Interviewer: The target is a dinitrogenase iron-molybdenum cofactor biosynthesis protein from Actinomyces.

Its sequence is: MSDSFTEPMIGPVSTVLIPVTTDGQVEPRFGRAPRVAVVNVSDGVITRWQEYPVGWDVAHDAGTEGSHHARIVRFLNEHRVDTIIAEHMGAGMRRVVGRMGILLLPTPGGNARAAVATALAVAAAGDAGADPR

The starting minibinder is: MNPDEREVDEYLLAMVEESKQGHVDAASVLVLFIFAAFPKADTAFDLLIKSLKRHVKSMSKRVKEKLIDIFYNQLSSINKEKAQALINIAKNN

All structures and outcomes here come from computed predictions and their interface scores, without experimental confirmation.

What does F35N do in the binder?

Designer: Predicted binding is much weaker. F35, on helix 2, only grazes target R95, yet with asparagine the binder has no reliable placement. That contact hardly explains the loss, so the ring may instead support the binder's fold. F35 stays.

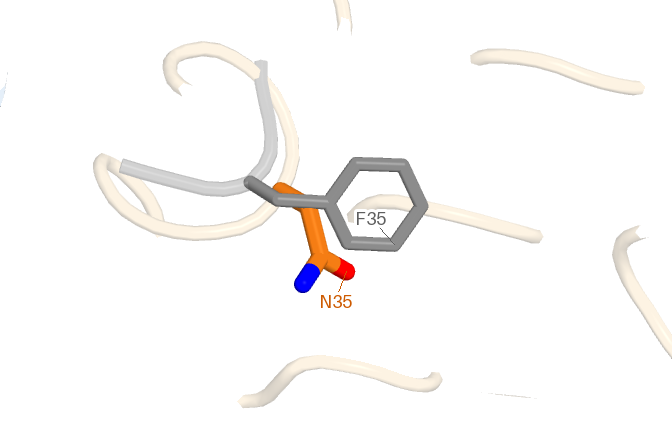
F35N is overlaid on the earlier pose, old side chain gray and new orange, with no target residue (otherwise blue) close enough to draw. The close-ups each come from a single predicted structure, whose polar contacts are dashed; the text goes by what most predictions agree on, which may be fewer bonds.

Interviewer: What about D25R, on the same helix?

Designer: It is predicted to stabilize the complex greatly, and becomes the baseline. Aspartate scarcely reaches target N77, whereas arginine lies against it and forms a hydrogen bond. Its length and hydrogen-bond donors probably suit that amide.

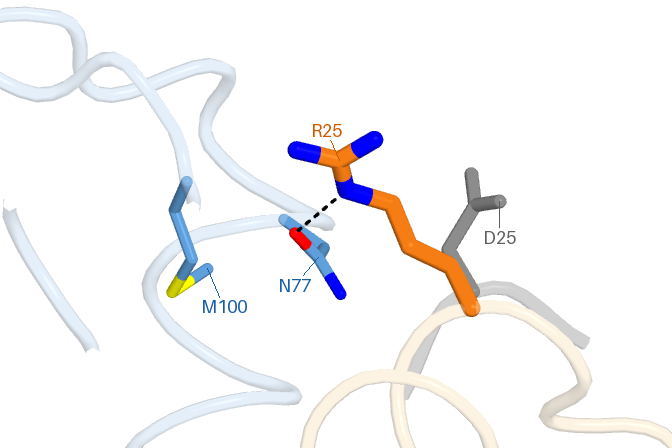
D25R is shown with target N77 and M100.

Interviewer: And next door, A26T?

Designer: Predicted binding is stronger, so T26 joins R25 in the baseline. Alanine only brushes target V73, R74 and N77. Threonine nestles against target A70, V73 and R74 and hydrogen-bonds to N77. Having both a methyl and a hydroxyl seems to fit this partly polar patch.

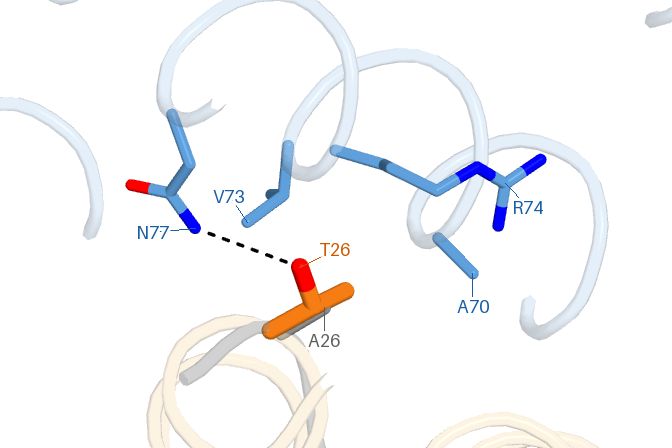
A26T appears among target A70, V73, R74 and N77.

Interviewer: How does A85E fare on helix 5?

Designer: It is about level by the score. Neither side chain keeps contact with the target, so the added charge has no evident partner there. The baseline keeps alanine.

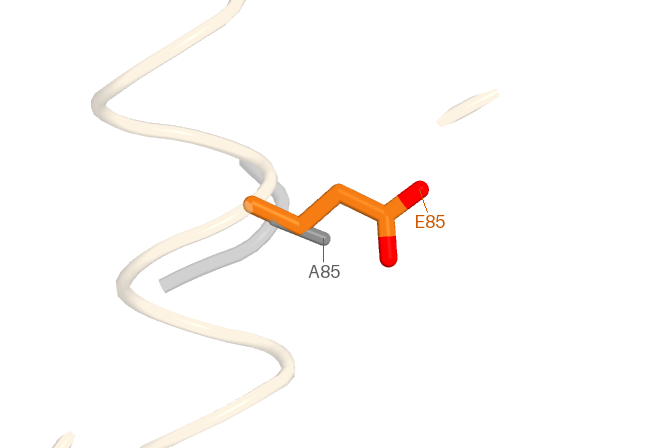
A85E is shown with no target residue in drawing range.

Interviewer: What happens with A14F on helix 1?

Designer: It is predicted to destabilize the complex severely and is dropped. A14 rests against target G66, where the lack of a side chain allows a close approach. With phenylalanine no dependable arrangement emerges, probably because the ring has no room.

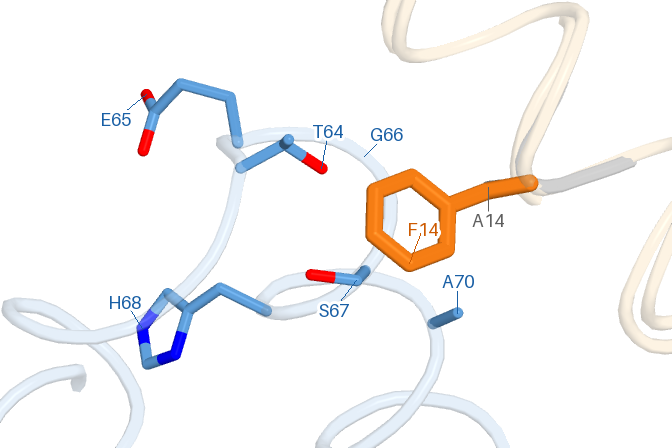
A14F is overlaid on the earlier pose beside target T64, E65, G66, S67, H68 and A70.

Interviewer: And reversing a charge with E7K?

Designer: That variant is superior by the score and is carried forward. E7, on helix 1, has no lasting target contact, while lysine forms a salt bridge with target E65. Binder Y11 also gains a hydrogen bond to E65. A positive charge plausibly complements this acidic spot.

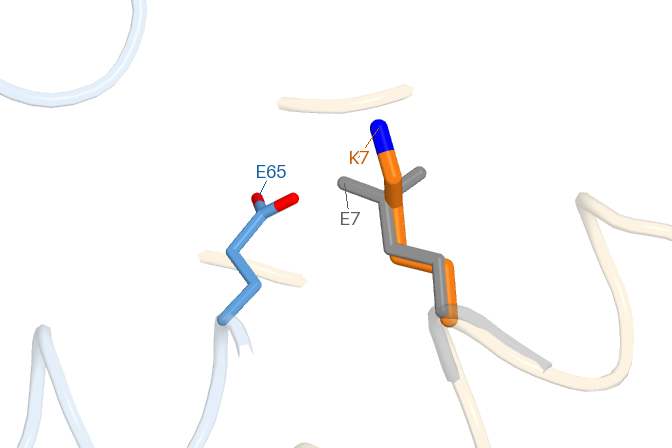
E7K is shown with target E65.

Interviewer: What does Y11R do nearby?

Designer: Predicted binding is far weaker, so tyrosine stays. Y11 lies across target E65, G66 and H69, hydrogen-bonding to E65 and H69. The arginine variant cannot be placed with confidence, suggesting that a positive charge is no substitute for the ring and its hydroxyl.

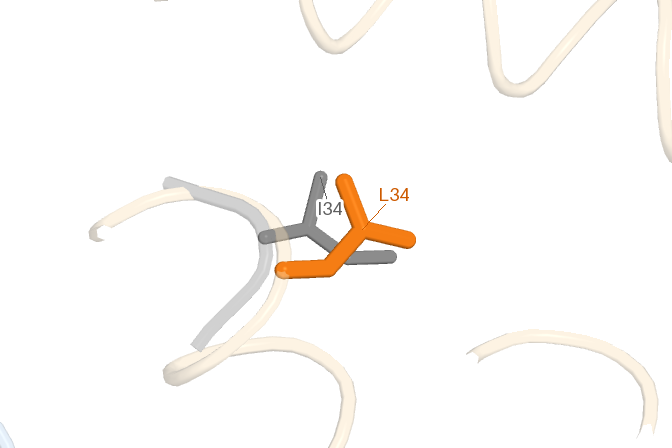
Wait-free view of I34L has no target residue close enough to draw.

Interviewer: Before that variant in the series comes I34L, on helix 2. How does it compare with the same baseline?

Designer: It is far inferior by the score, and I34 remains. Neither residue steadily touches the target, but binder E10 loses its hydrogen bond to the target E65 backbone, binder Y11 its packing against target H69, and binder T26 its hydrogen bond to target N77. Altered branching may shift the binder's helices.

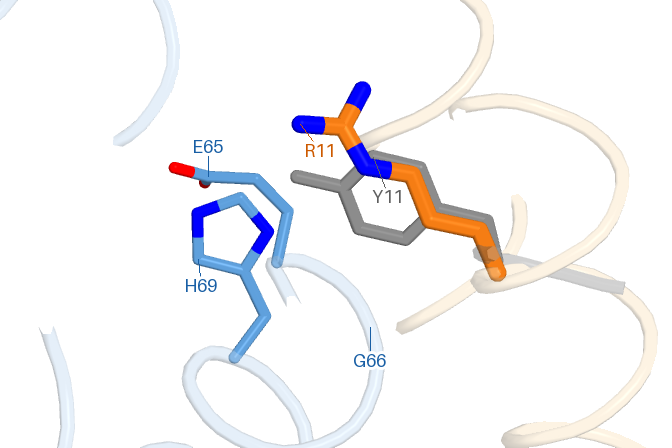
Y11R is shown with target E65, G66 and H69.

Interviewer: Returning to position 26, what about T26I?

Designer: This replacement is predicted to destabilize the complex greatly. Isoleucine still meets target V73, R74 and N77, but loses the A70 contact and has no hydroxyl to bond with N77. Binder H23 also loses its packing against target R74. Threonine's compact, polar side chain appears to matter, and it stays.

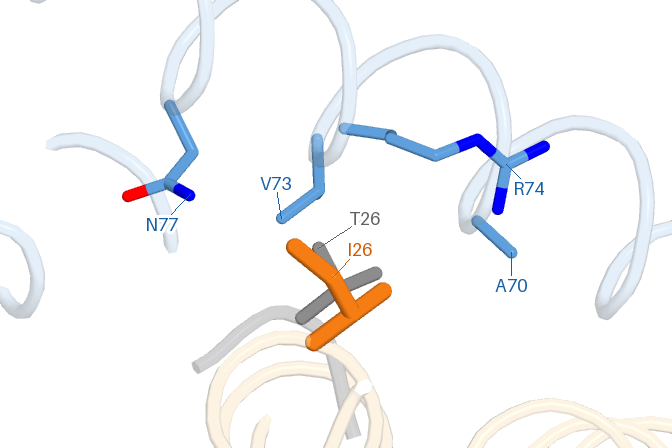
T26I appears with target A70, V73, R74 and N77.

Interviewer: How does L30I turn out?

Designer: Predicted binding is weaker, so leucine is retained. From helix 2 it touches target H69 and A70, while isoleucine keeps only A70. Binder A36 also loses contact with target G92. Branching closer to the backbone may cost the reach needed for H69.

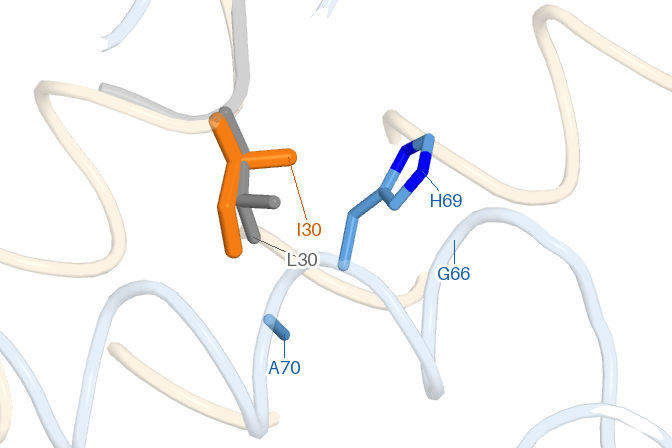
L30I is shown with target G66, H69 and A70.

Interviewer: And F33Y, a turn further along?

Designer: By the score it is far inferior, and F33 stays. Phenylalanine sits among target H69, V73, M93 and V96. Tyrosine loses V73, while binder L32 loses target V96 and binder A36 loses its backbone hydrogen bond to target R95. This largely hydrophobic pocket probably accommodates the extra hydroxyl poorly.

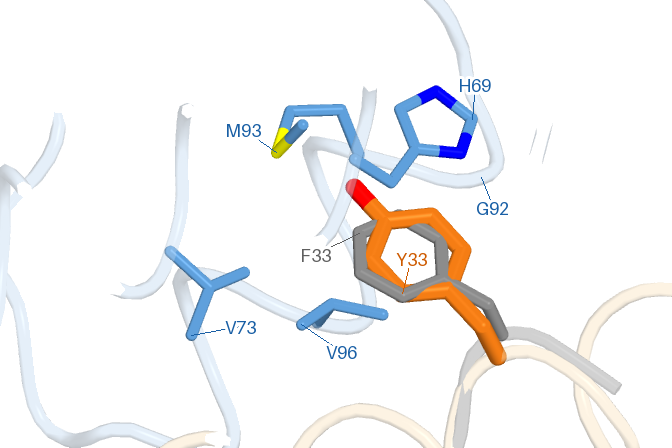
F33Y appears among target H69, V73, G92, M93 and V96.

Interviewer: What comes of L32F?

Designer: Predicted binding is essentially unchanged. Leucine, on helix 2, contacts target V96 and R99, and phenylalanine keeps only R99. Binder E10 also ends up near the like charge of target E65. The larger ring brings no apparent advantage, so leucine remains.

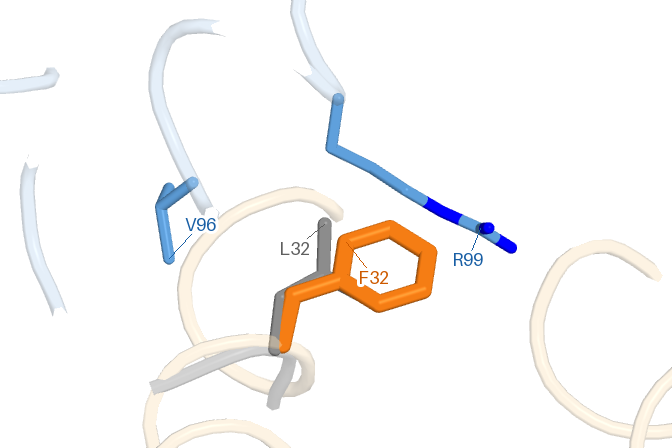
L32F is shown with target V96 and R99.

Interviewer: What about F33E?

Designer: It is predicted to destabilize the complex sharply and is set aside. The ring's contacts with target H69, V73, M93 and V96 give way to an uncertain placement of the binder. Burying a charge is costly, and together with the tyrosine result this suggests a pocket that prefers a nonpolar occupant.

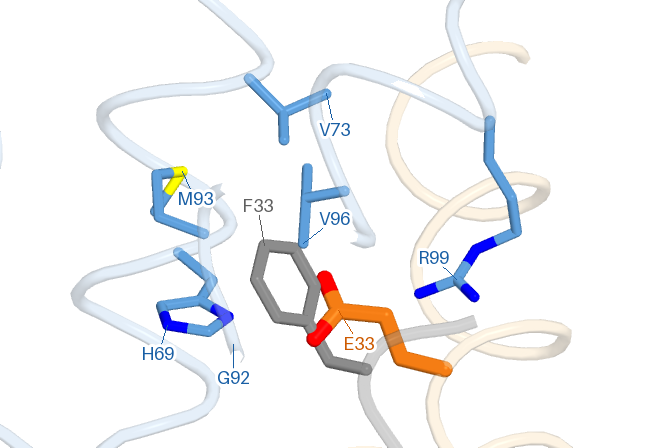
F33E appears with target H69, V73, G92, M93, V96 and R99.

Interviewer: And H23N, in the loop before helix 2?

Designer: The score hardly moves, and histidine is kept. H23 leans on target R74, which asparagine only skims, and binder A36 loses its contact with target G92. Neither contact seems decisive here.

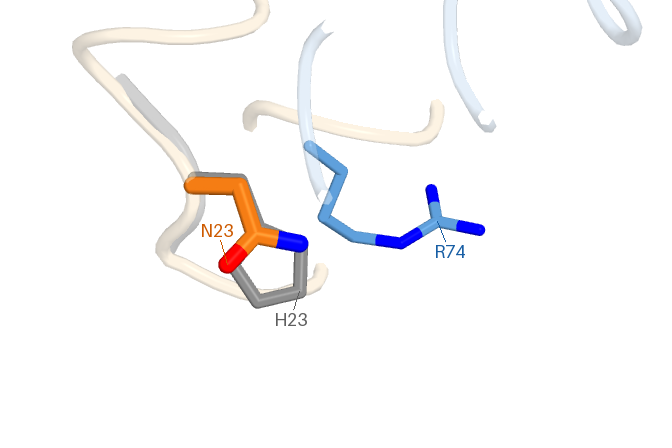
H23N is shown with target R74.

Interviewer: Back on helix 1, what does E10G do?

Designer: Predicted binding stays about the same. Glutamate rests against target T64 and hydrogen-bonds to the backbone of E65, whereas glycine just brushes target T64 and G66. The contacts don't explain why that loss is tolerated. The baseline keeps E10.

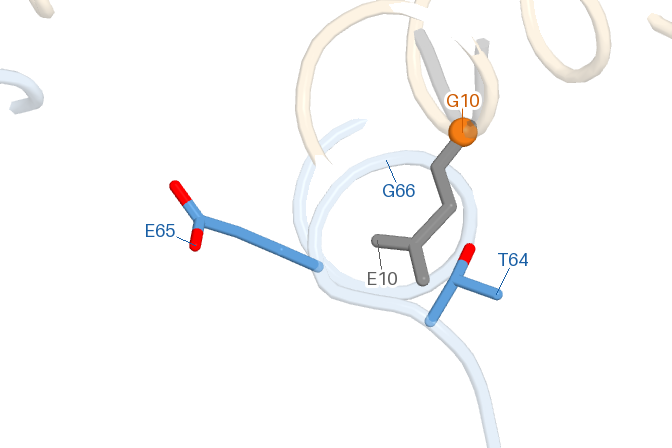
E10G appears with target T64, E65 and G66.

Interviewer: How about A14T?

Designer: That variant is far inferior by the score, so alanine stays. Threonine still touches target G66, but binder E10 and T26 lose their hydrogen bonds to target E65 and N77, and binder Y11 no longer lies against target H69. As with phenylalanine, extra bulk probably disturbs a close fit.

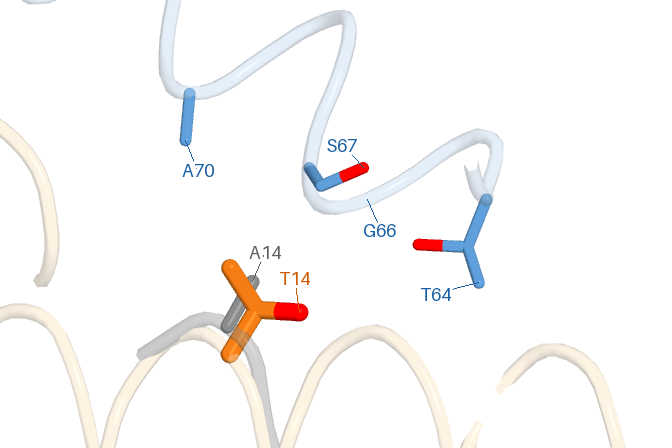
A14T is shown with target T64, G66, S67 and A70.

Interviewer: What is the effect of E10L?

Designer: Predicted binding is weaker, and the replacement is dropped. Leucine keeps the contact with target T64 but cannot hydrogen-bond to the E65 backbone. Since glycine gives up that bond without penalty, the likelier problem is a bulky nonpolar group beside a polar surface.

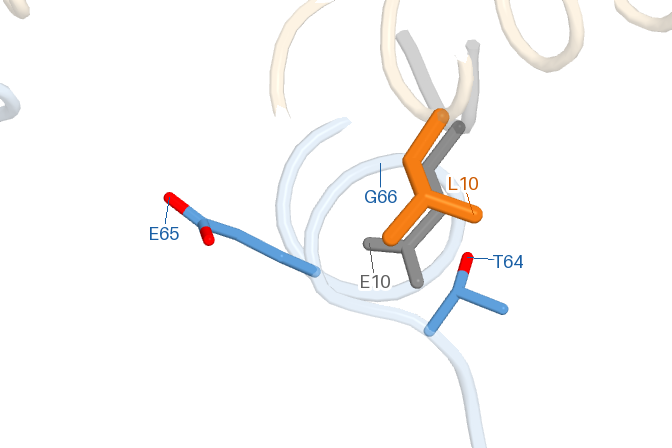
E10L appears beside target T64, E65 and G66.

Interviewer: And I68K on helix 4?

Designer: It is predicted to leave the complex about as stable as before, and is not adopted. Neither residue has a persistent target contact. Binder A36 loses its contact with target G92, with no evident cost.

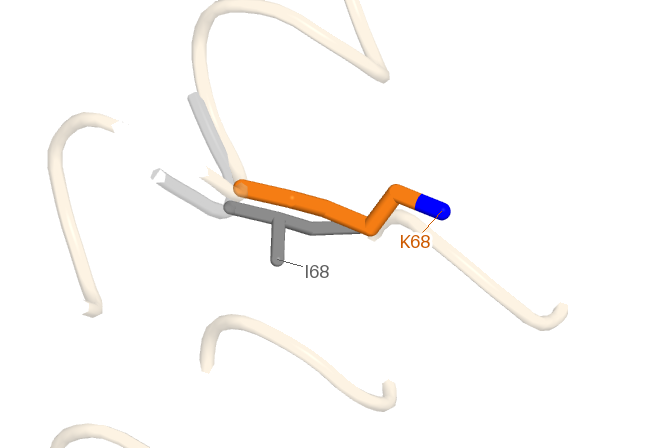
I68K is shown with no target residue near enough to draw.

Interviewer: What about S58K on helix 3?

Designer: It roughly ties with the baseline by the score. Neither serine nor lysine steadily engages the target, so serine remains.

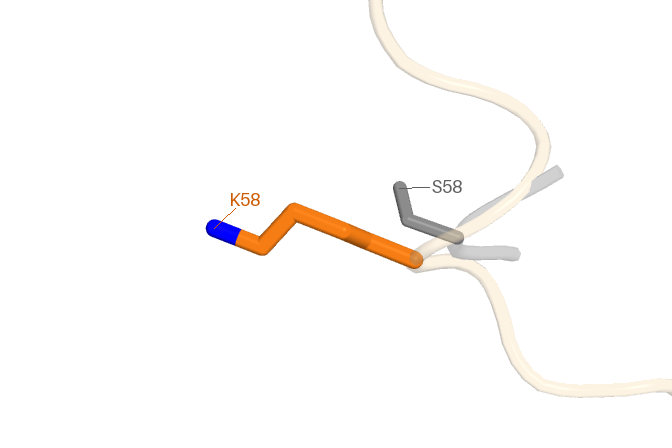
S58K is shown with no target residue in drawing range.

Interviewer: Which design ranks highest overall?

Designer: The one carrying E7K+D25R+A26T, whose interface is confidently modelled and whose predicted binding is much stronger than the starting design's.

Its sequence is: MNPDERKVDEYLLAMVEESKQGHVRTASVLVLFIFAAFPKADTAFDLLIKSLKRHVKSMSKRVKEKLIDIFYNQLSSINKEKAQALINIAKNN

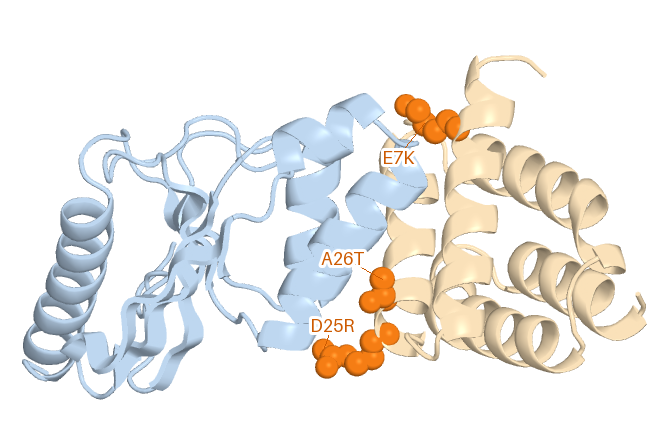
The final complex shows the target in pale blue and the binder in pale orange, with side chains changed from the start as orange spheres.

Interviewer: What does this target want from a binder?

Designer: The predictions favor a hydrophobic center on helix 2, with binder F33 among target H69, V73, M93 and V96, and binder L30 reaching target H69 and A70. Near target N77, they favor a long hydrogen-bond donor at binder position 25 and a small hydroxyl-bearing residue at 26. On helix 1, they favor lysine at 7 for target E65, tyrosine at 11 for target E65 and H69, and a small alanine at 14 against target G66.

They disfavor bulk at binder position 14, arginine at 11, polar groups at 33, leucine at 10, and isoleucine at 26 or 30. They also favor keeping binder I34 and F35, even though these make little or no contact with the target.